# Editing a nanobody against a phBC6A51 family helix-turn-helix protein

This site asks a binder to cover nonpolar patches on helices while accommodating the lysines, arginine and glutamate scattered among them. Burying the first can pay, but burying the second without a polar partner usually costs. The target is a phBC6A51 family helix-turn-helix protein from Bacillaceae, possibly a single domain of it, and the binder is a nanobody.

Target sequence: MAEITLSELKARLSADQLRAAELLVANDYAGKAKKSYQEISDELGMSVRTLYNWRQEPDFIRYCAWISETKLDAF

Starting nanobody: QVQLVESGGGLVQAGGSLRLSCAASGSISDFLIVGWYRQAPGKQRELVAVIVSGSRTNYADSVEGRSTISSDNAKNTVYLQLSSLKPEDTAVYYCNAIVFLRLVDDDKFNYWGQGTQVTVSS

This is the structural model for those sequences.
């Protein structure tokens, strides 16, 4: 299966999904200052159910993994 | 392309303080995560401190209470203030920045500086 580029993957996702993925992955770095999914969904102006649903979508998962692959020893 | 330049390292006596700087060629408001890492000879690189979205901070246990990470948007610079320095803090310190992926159209969104040496003498 052909490898997708970051640009192609971003084109498959909404602006809100891109923002959500970045906030969710970055939250894992925040330690004691971590926000709950409810707090993140409130910041994004959407329901927490929407975030949970997106966490199951293949392209969203792939985008989160892309961000996570660049982390070094944060967890 | 983002370039990160660390400065502020040097030789300092135990109990002293240093402020490390990570100056960015672009706007630091574009950074999702900025982290300071360090690597001592013969050891694995370890995370020291991070600042998430310019606000939330987290610290390794080894420097908690002795370090502060902060940012200055006007100067496009992230700082690591180290105090009560110990010989064990001797290492090369590296700045790492991750740009919001939505702001880039390629796979270059994770940047490293070249490092600045911190040496703490007893």

All structures and binding changes here are computed, not observed in experiments. Numbering runs sequentially along each chain rather than by an antibody scheme. Each step edits the working design, the best binder so far.

## Step 1: L101P

Binder Leu101, in CDR3, packs against target Leu6, Tyr63 and Ile67, and its backbone hydrogen-bonds to Lys10 and Glu22. The L101P variant is predicted to outperform the starting design and becomes the working design.

Proline keeps the Lys10 bond and packs against Glu22, Tyr63 and Ile67, while binder Phe109 gains contact with target Ile67. Binder Arg102 loses its backbone bond to Tyr63, and binder Asp105 its salt bridge to Lys10. The ring may outweigh these losses by stiffening the loop in a suitable shape.

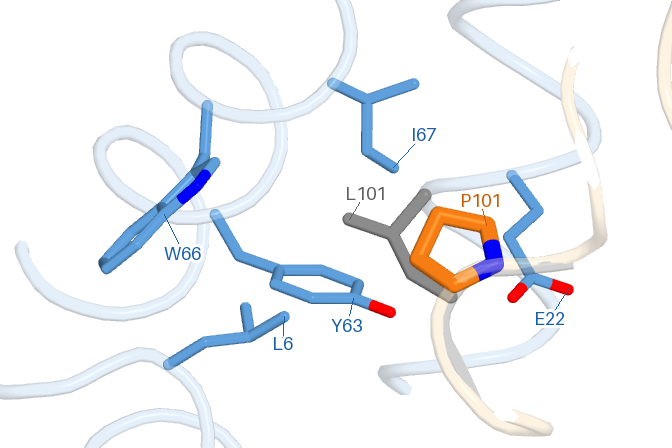
L101P near target Leu6, Glu22, Tyr63 and Ile67, with the old side chain gray, the new one orange and target residues blue. Throughout, dashed lines are the polar contacts of just the one model drawn; the text goes by what most predictions agree on, which may be fewer bonds.

## Step 2: R56W

Binder Arg56, in CDR2, hydrogen-bonds to target Asn27 and the Ala33 backbone, and packs against Ala30, Ala33 and the similarly charged Lys35. It would seem that R56W leaves predicted affinity lower, so arginine stays.

Tryptophan rests on Asn27, Ala30 and Lys35 without either hydrogen bond. Removing the charge is not enough, perhaps because a bulky ring fits poorly here.

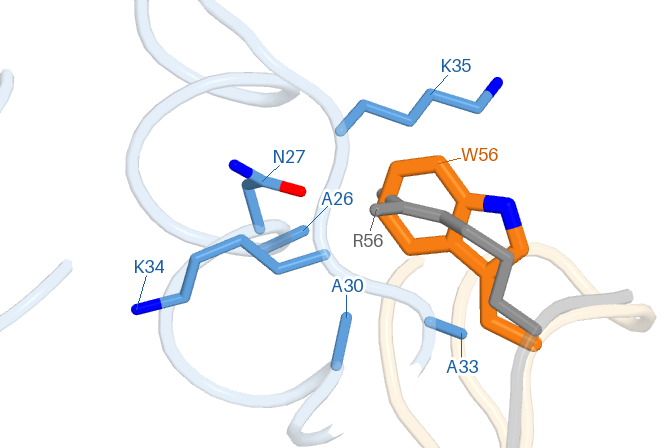
R56W beside target Asn27, Ala30, Ala33 and Lys35.

## Step 3: N96Q

Binder Asn96, at the base of CDR3, hydrogen-bonds to target Lys71. The N96Q variant's predicted affinity is about the same, and the working design is unchanged.

The longer amide packs against target Leu72 instead, apparently an even trade.

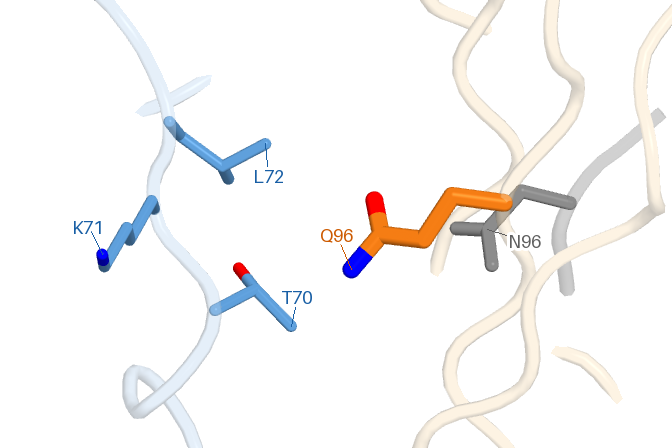
N96Q near target Thr70, Lys71 and Leu72.

## Step 4: R56G

Binder Arg56 still bonds to target Asn27 and Ala33, with its charge close to Lys35. The R56G variant's modelled engagement likely intensifies, and the edit is carried forward.

Glycine only grazes Ala33, but other binder residues gain: Val52 packs against target Ala30, Ser55 hydrogen-bonds to Asn27, and framework Trp112 meets Phe75. Losing both bulk and charge, with added backbone freedom, may let CDR2 settle against the target.

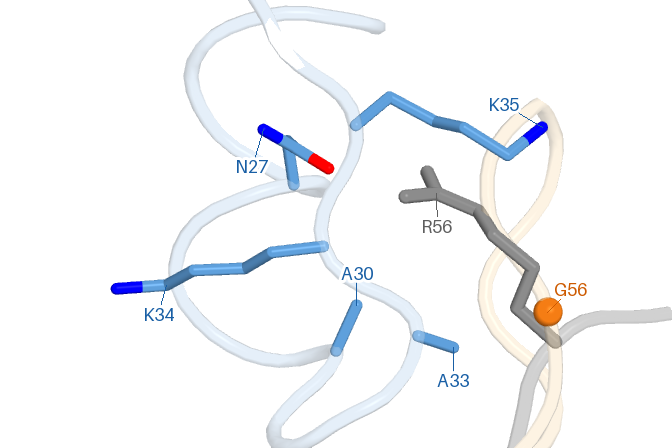
R56G beside target Asn27, Ala30, Ala33 and Lys35.

## Step 5: D105S

Binder Asp105, in CDR3, now only brushes target Ser7 and Lys10. D105S is predicted to underperform the working design by a wide margin and is dropped.

The variant has no reliable placement on the target. Such light contacts do not explain this, though aspartate may support the loop's shape or attract Lys10 from a distance.

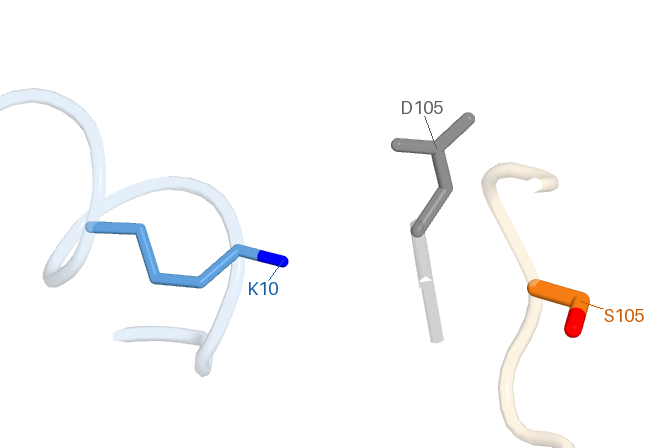
D105S near target Lys10, with the variant laid onto the earlier design's pose.

## Step 6: I98Q

Binder Ile98, in CDR3, packs against target Lys71. I98Q appears to leave computed affinity much lower, so isoleucine stays.

Glutamine hardly reaches Lys71, the binder shifts, and its Trp112 loses target Phe75. Lysine has a long hydrocarbon stem, which probably suits a nonpolar neighbor better than an amide.

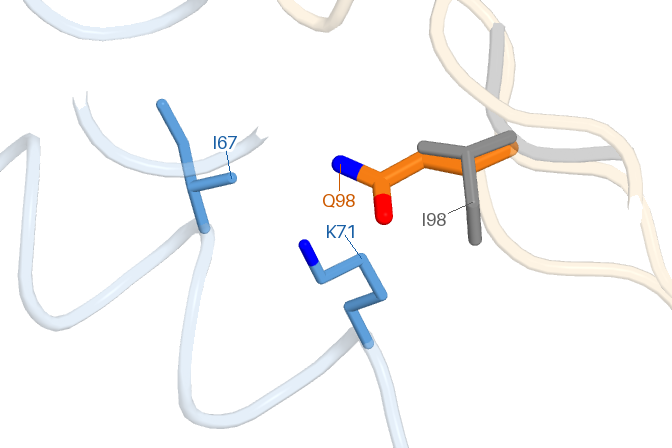
I98Q near target Ile67 and Lys71.

## Step 7: F100I

Binder Phe100, in CDR3, lies against target Glu22. The F100I variant's predicted affinity falls sharply, and the edit is discarded.

No dependable pose emerges. Isoleucine is also hydrophobic, but its branch next to the backbone may disturb the loop.

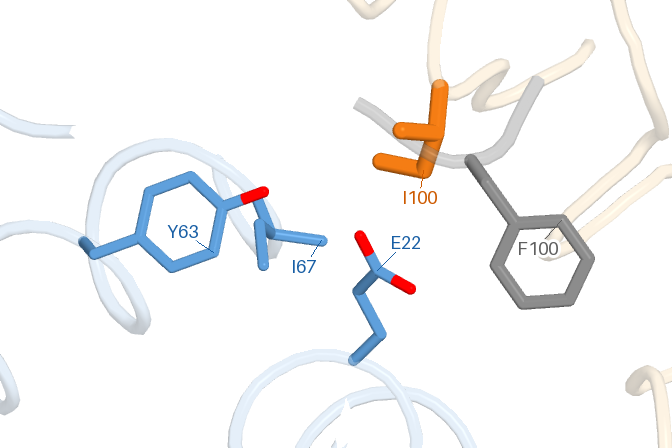
F100I near target Glu22, Tyr63 and Ile67.

## Step 8: N58Y

Binder Asn58, in CDR2, hydrogen-bonds to the backbone of target Tyr29 and packs against Ala30 and Gly31. The N58Y variant's modelled engagement likely fades greatly, so asparagine remains.

The variant finds no convincing binding position. Where the target helix gives way to a loop, a small amide can reach exposed backbone in a way that tyrosine probably cannot.

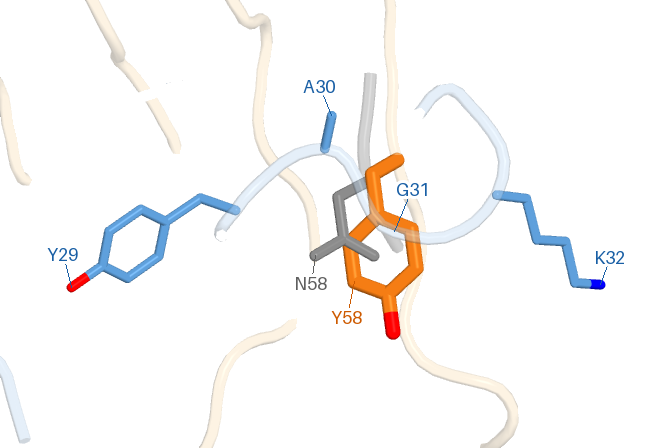
N58Y beside target Tyr29, Ala30, Gly31 and Lys32.

## Step 9: N58T

N58T puts a short, hydroxyl-bearing side chain in place of the binder amide that bonds to target Tyr29. It is predicted to trail the working design badly and is set aside.

Threonine merely skims Tyr29, Ala30 and Gly31. The pose moves, separating binder Ile33 from target Tyr29 and binder Trp112 from Phe75. Polarity alone seems insufficient without asparagine's reach and geometry.

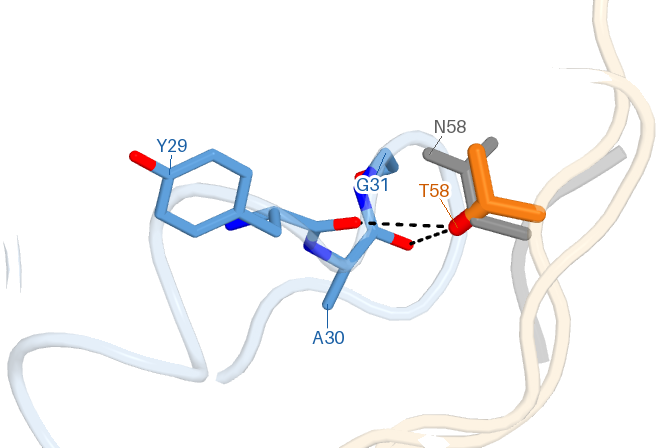
N58T beside target Tyr29, Ala30 and Gly31.

## Step 10: G54Y

Binder Gly54, in CDR2, lightly touches target Leu23, Lys35 and Glu43. G54Y would seem to leave predicted affinity far lower, so glycine stays.

The binder repositions, and tyrosine makes no lasting target contact. The loop may need glycine's flexibility or lack room for a ring.

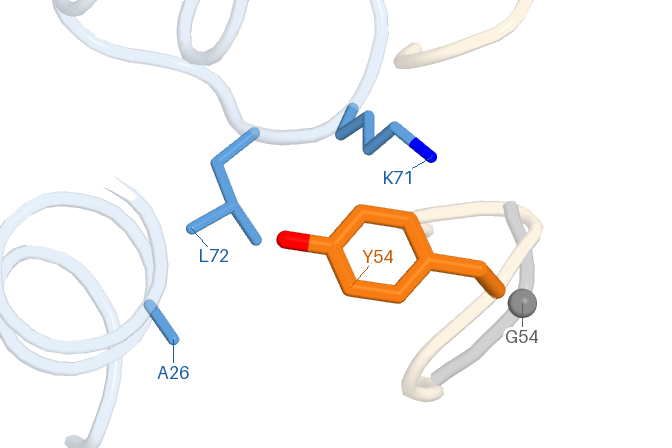
G54Y with target Ala26, Lys71 and Leu72, the old binder laid onto the new pose.

## Step 11: F100P

F100P replaces the binder's aromatic contact with target Glu22 by a compact ring. Computed affinity is roughly maintained, and the working design keeps phenylalanine.

Proline has only slight contact with Glu22, and binder Arg102 comes near the like charge of target Arg19. Since proline is tolerated and isoleucine is not, loop shape may matter more here than packing area.

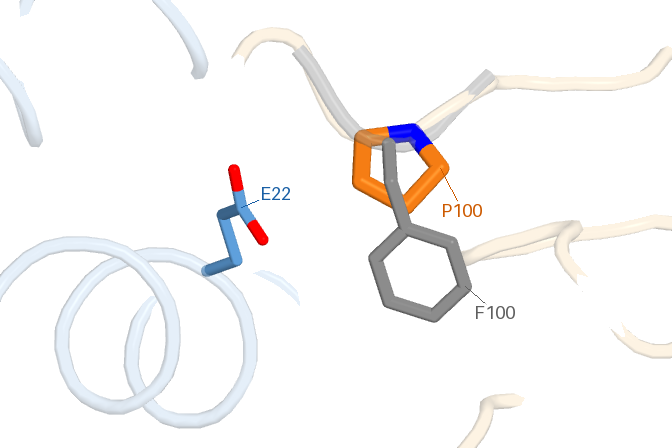
F100P beside target Glu22.

## Step 12: G56N

Binder Gly56 makes only glancing contact with target Ala33. With G56N, modelled engagement likely weakens severely, so glycine is retained.

The complex has no trustworthy pose. Arginine, tryptophan and asparagine all fare worse than glycine, suggesting that this position favors free space or a backbone shape that glycine adopts easily.

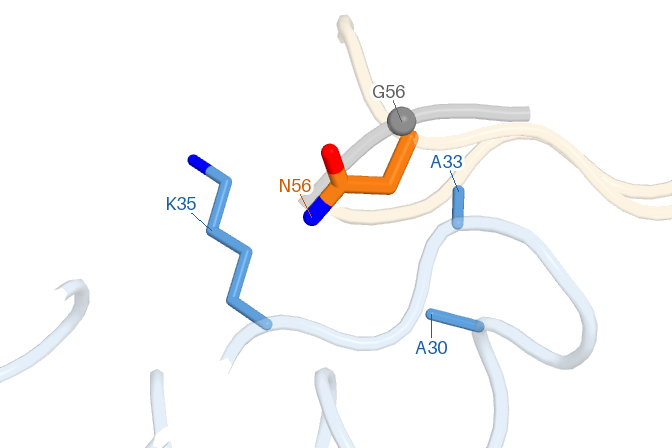
G56N near target Ala30, Ala33 and Lys35.

## Step 13: F100L and N110R

In the binder's CDR3, Phe100 packs against target Glu22, while Asn110 rests on target Thr70 and hydrogen-bonds to its backbone. Together, F100L and N110R are predicted to fall far short of the working design, and neither is kept.

The variant cannot be placed with confidence. Leucine could alter the loop, or arginine could be repelled by target Lys71, but the pair does not reveal which edit is responsible.

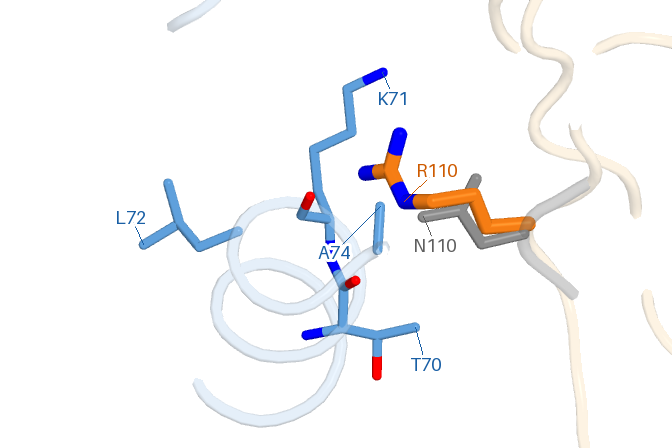
N110R near target Thr70, Lys71, Leu72 and Ala74, with the variant laid onto the earlier design's pose.

## Step 14: S55K

Binder Ser55, in CDR2, hydrogen-bonds to target Asn27. S55K appears to leave expected affinity much lower, so serine stays.

No reliable pose remains. Lysine probably cannot reproduce the short hydrogen bond, and it would bring positive charge toward target Lys35.

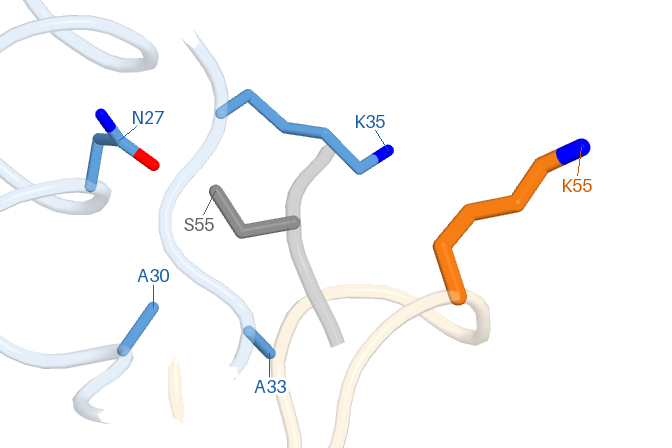
S55K near target Asn27, Ala30, Ala33 and Lys35, with the variant laid onto the earlier design's pose.

## Step 15: N58V

N58V substitutes a nonpolar side chain for the binder asparagine that touches target Tyr29, Ala30 and Gly31. Predicted affinity drops steeply, and the edit is not adopted.

Valine retains only Ala30. As the pose shifts, binder Val52, Phe109 and Trp112 lose target Tyr29, Thr70 and Phe75, respectively. Alongside tyrosine and threonine, this suggests that asparagine's bond to the target backbone helps align the whole interface.

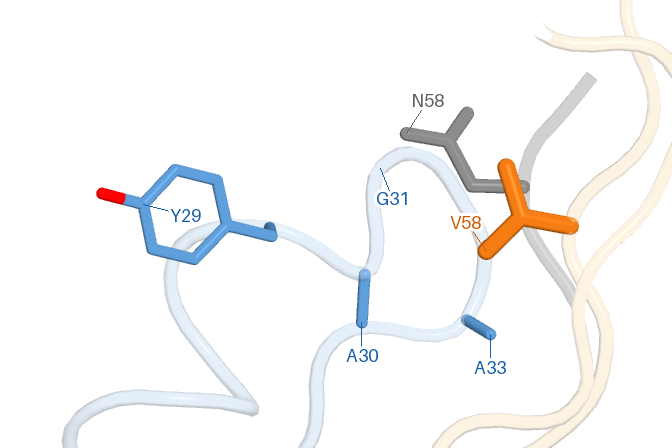
N58V beside target Tyr29, Ala30, Gly31 and Ala33.

## Step 16: L32F and F109Y

Binder Leu32, in CDR1, packs against target Glu22 and Ala26, and binder Phe109, in CDR3, against Leu6, Trp66 and Thr70. With L32F and F109Y, modelled engagement likely fades markedly, so both are dropped.

The binding position becomes uncertain. One edit adds bulk against a helix and the other a hydroxyl in a largely nonpolar patch, and either could be costly.

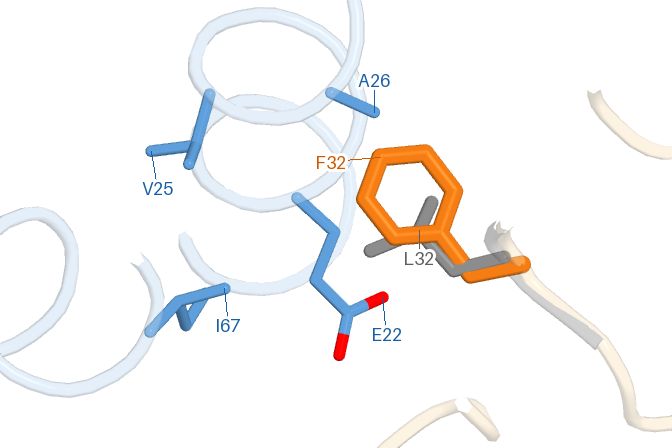
L32F near target Glu22, Val25, Ala26 and Ile67, with the variant laid onto the earlier design's pose.

## Step 17: L32F

L32F alone changes the binder leucine that sits on target Glu22 and Ala26. It is predicted to underperform the working design heavily, and leucine stays.

Again there is no credible pose, possibly because the ring crowds the helix. This edit is enough to account for the previous result, leaving the effect of F109Y unknown.

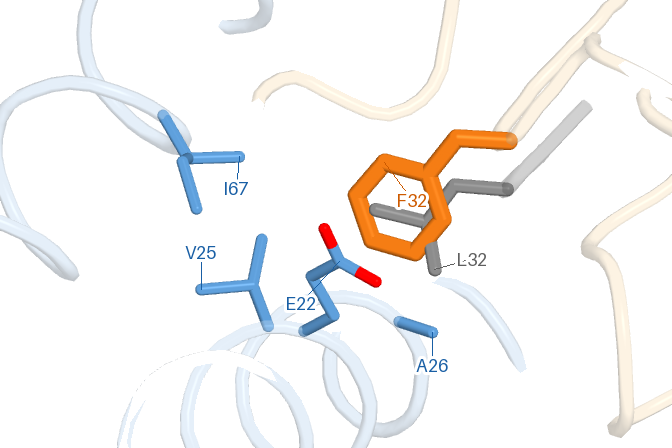
L32F near target Glu22, Val25, Ala26 and Ile67.

## Step 18: R102S and N110V

Binder Arg102 packs against target Leu18 and Glu22, forming both a salt bridge and a backbone hydrogen bond with Glu22. Binder Asn110 touches target Thr70 and bonds to its backbone. It would seem that R102S with N110V leaves predicted affinity higher, and both are carried forward.

Serine keeps Leu18 and the backbone bond to Glu22, replaces the salt bridge with a hydrogen bond, and regains the backbone bond to Tyr63. Valine only brushes Thr70, Lys71 and Ala74, while binder Phe100 gains target Arg19. Removing a positive charge near Arg19 may help, but neither edit can be credited separately.

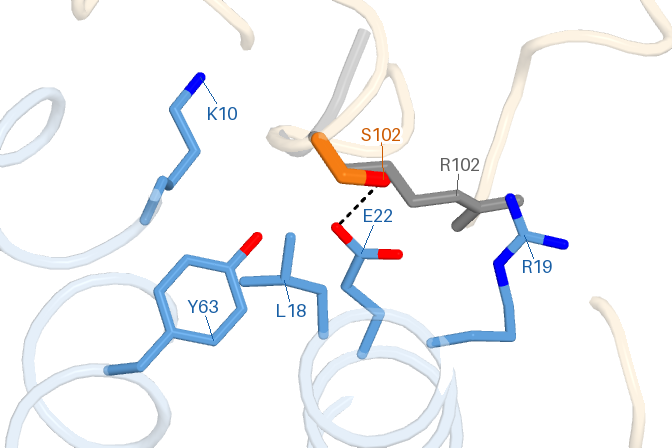
R102S among target Lys10, Leu18, Arg19, Glu22 and Tyr63.

## What the predictions favor

The best design carries L101P, R56G, R102S and N110V. Its predicted binding is far better than the starting design's, with moderate confidence in the modelled interface.

Final nanobody: QVQLVESGGGLVQAGGSLRLSCAASGSISDFLIVGWYRQAPGKQRELVAVIVSGSGTNYADSVEGRSTISSDNAKNTVYLQLSSLKPEDTAVYYCNAIVFPSLVDDDKFVYWGQGTQVTVSS

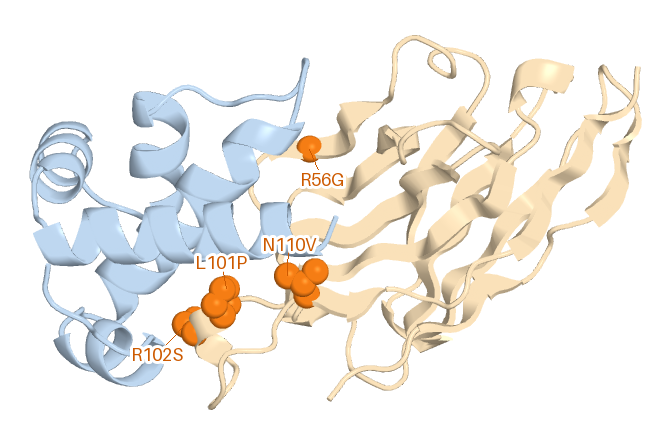
The final complex, with the target pale blue, the binder pale orange and side chains that differ from the start as orange spheres.

Around target Ala26 to Gly31, the predictions favor a close fit with compact side chains. Binder Leu32, Ile33 and Val52 supply nonpolar packing, Ser55 bonds to target Asn27, and Asn58 bonds to the Tyr29 backbone. Glycine is preferred at binder positions 54 and 56.

In CDR3, they favor Pro101 against target Glu22 and Ile67, backbone hydrogen bonds to Lys10, Glu22 and Tyr63, and a nonpolar Ile98 against Lys71. Binder Phe109 covers target Leu6, Trp66, Ile67 and Thr70, and framework Tyr37 and Trp112 meet Phe75. Binder position 100 accepts phenylalanine or proline, Asp105 is worth keeping despite its sparse contacts, and Ser102 and Val110 are supported only as a pair.

The changes to avoid are aromatic bulk at binder positions 32, 54, 56 and 58, positive charge near target Lys35, isoleucine at 100, glutamine at 98, and giving up the backbone-binding amide of Asn58.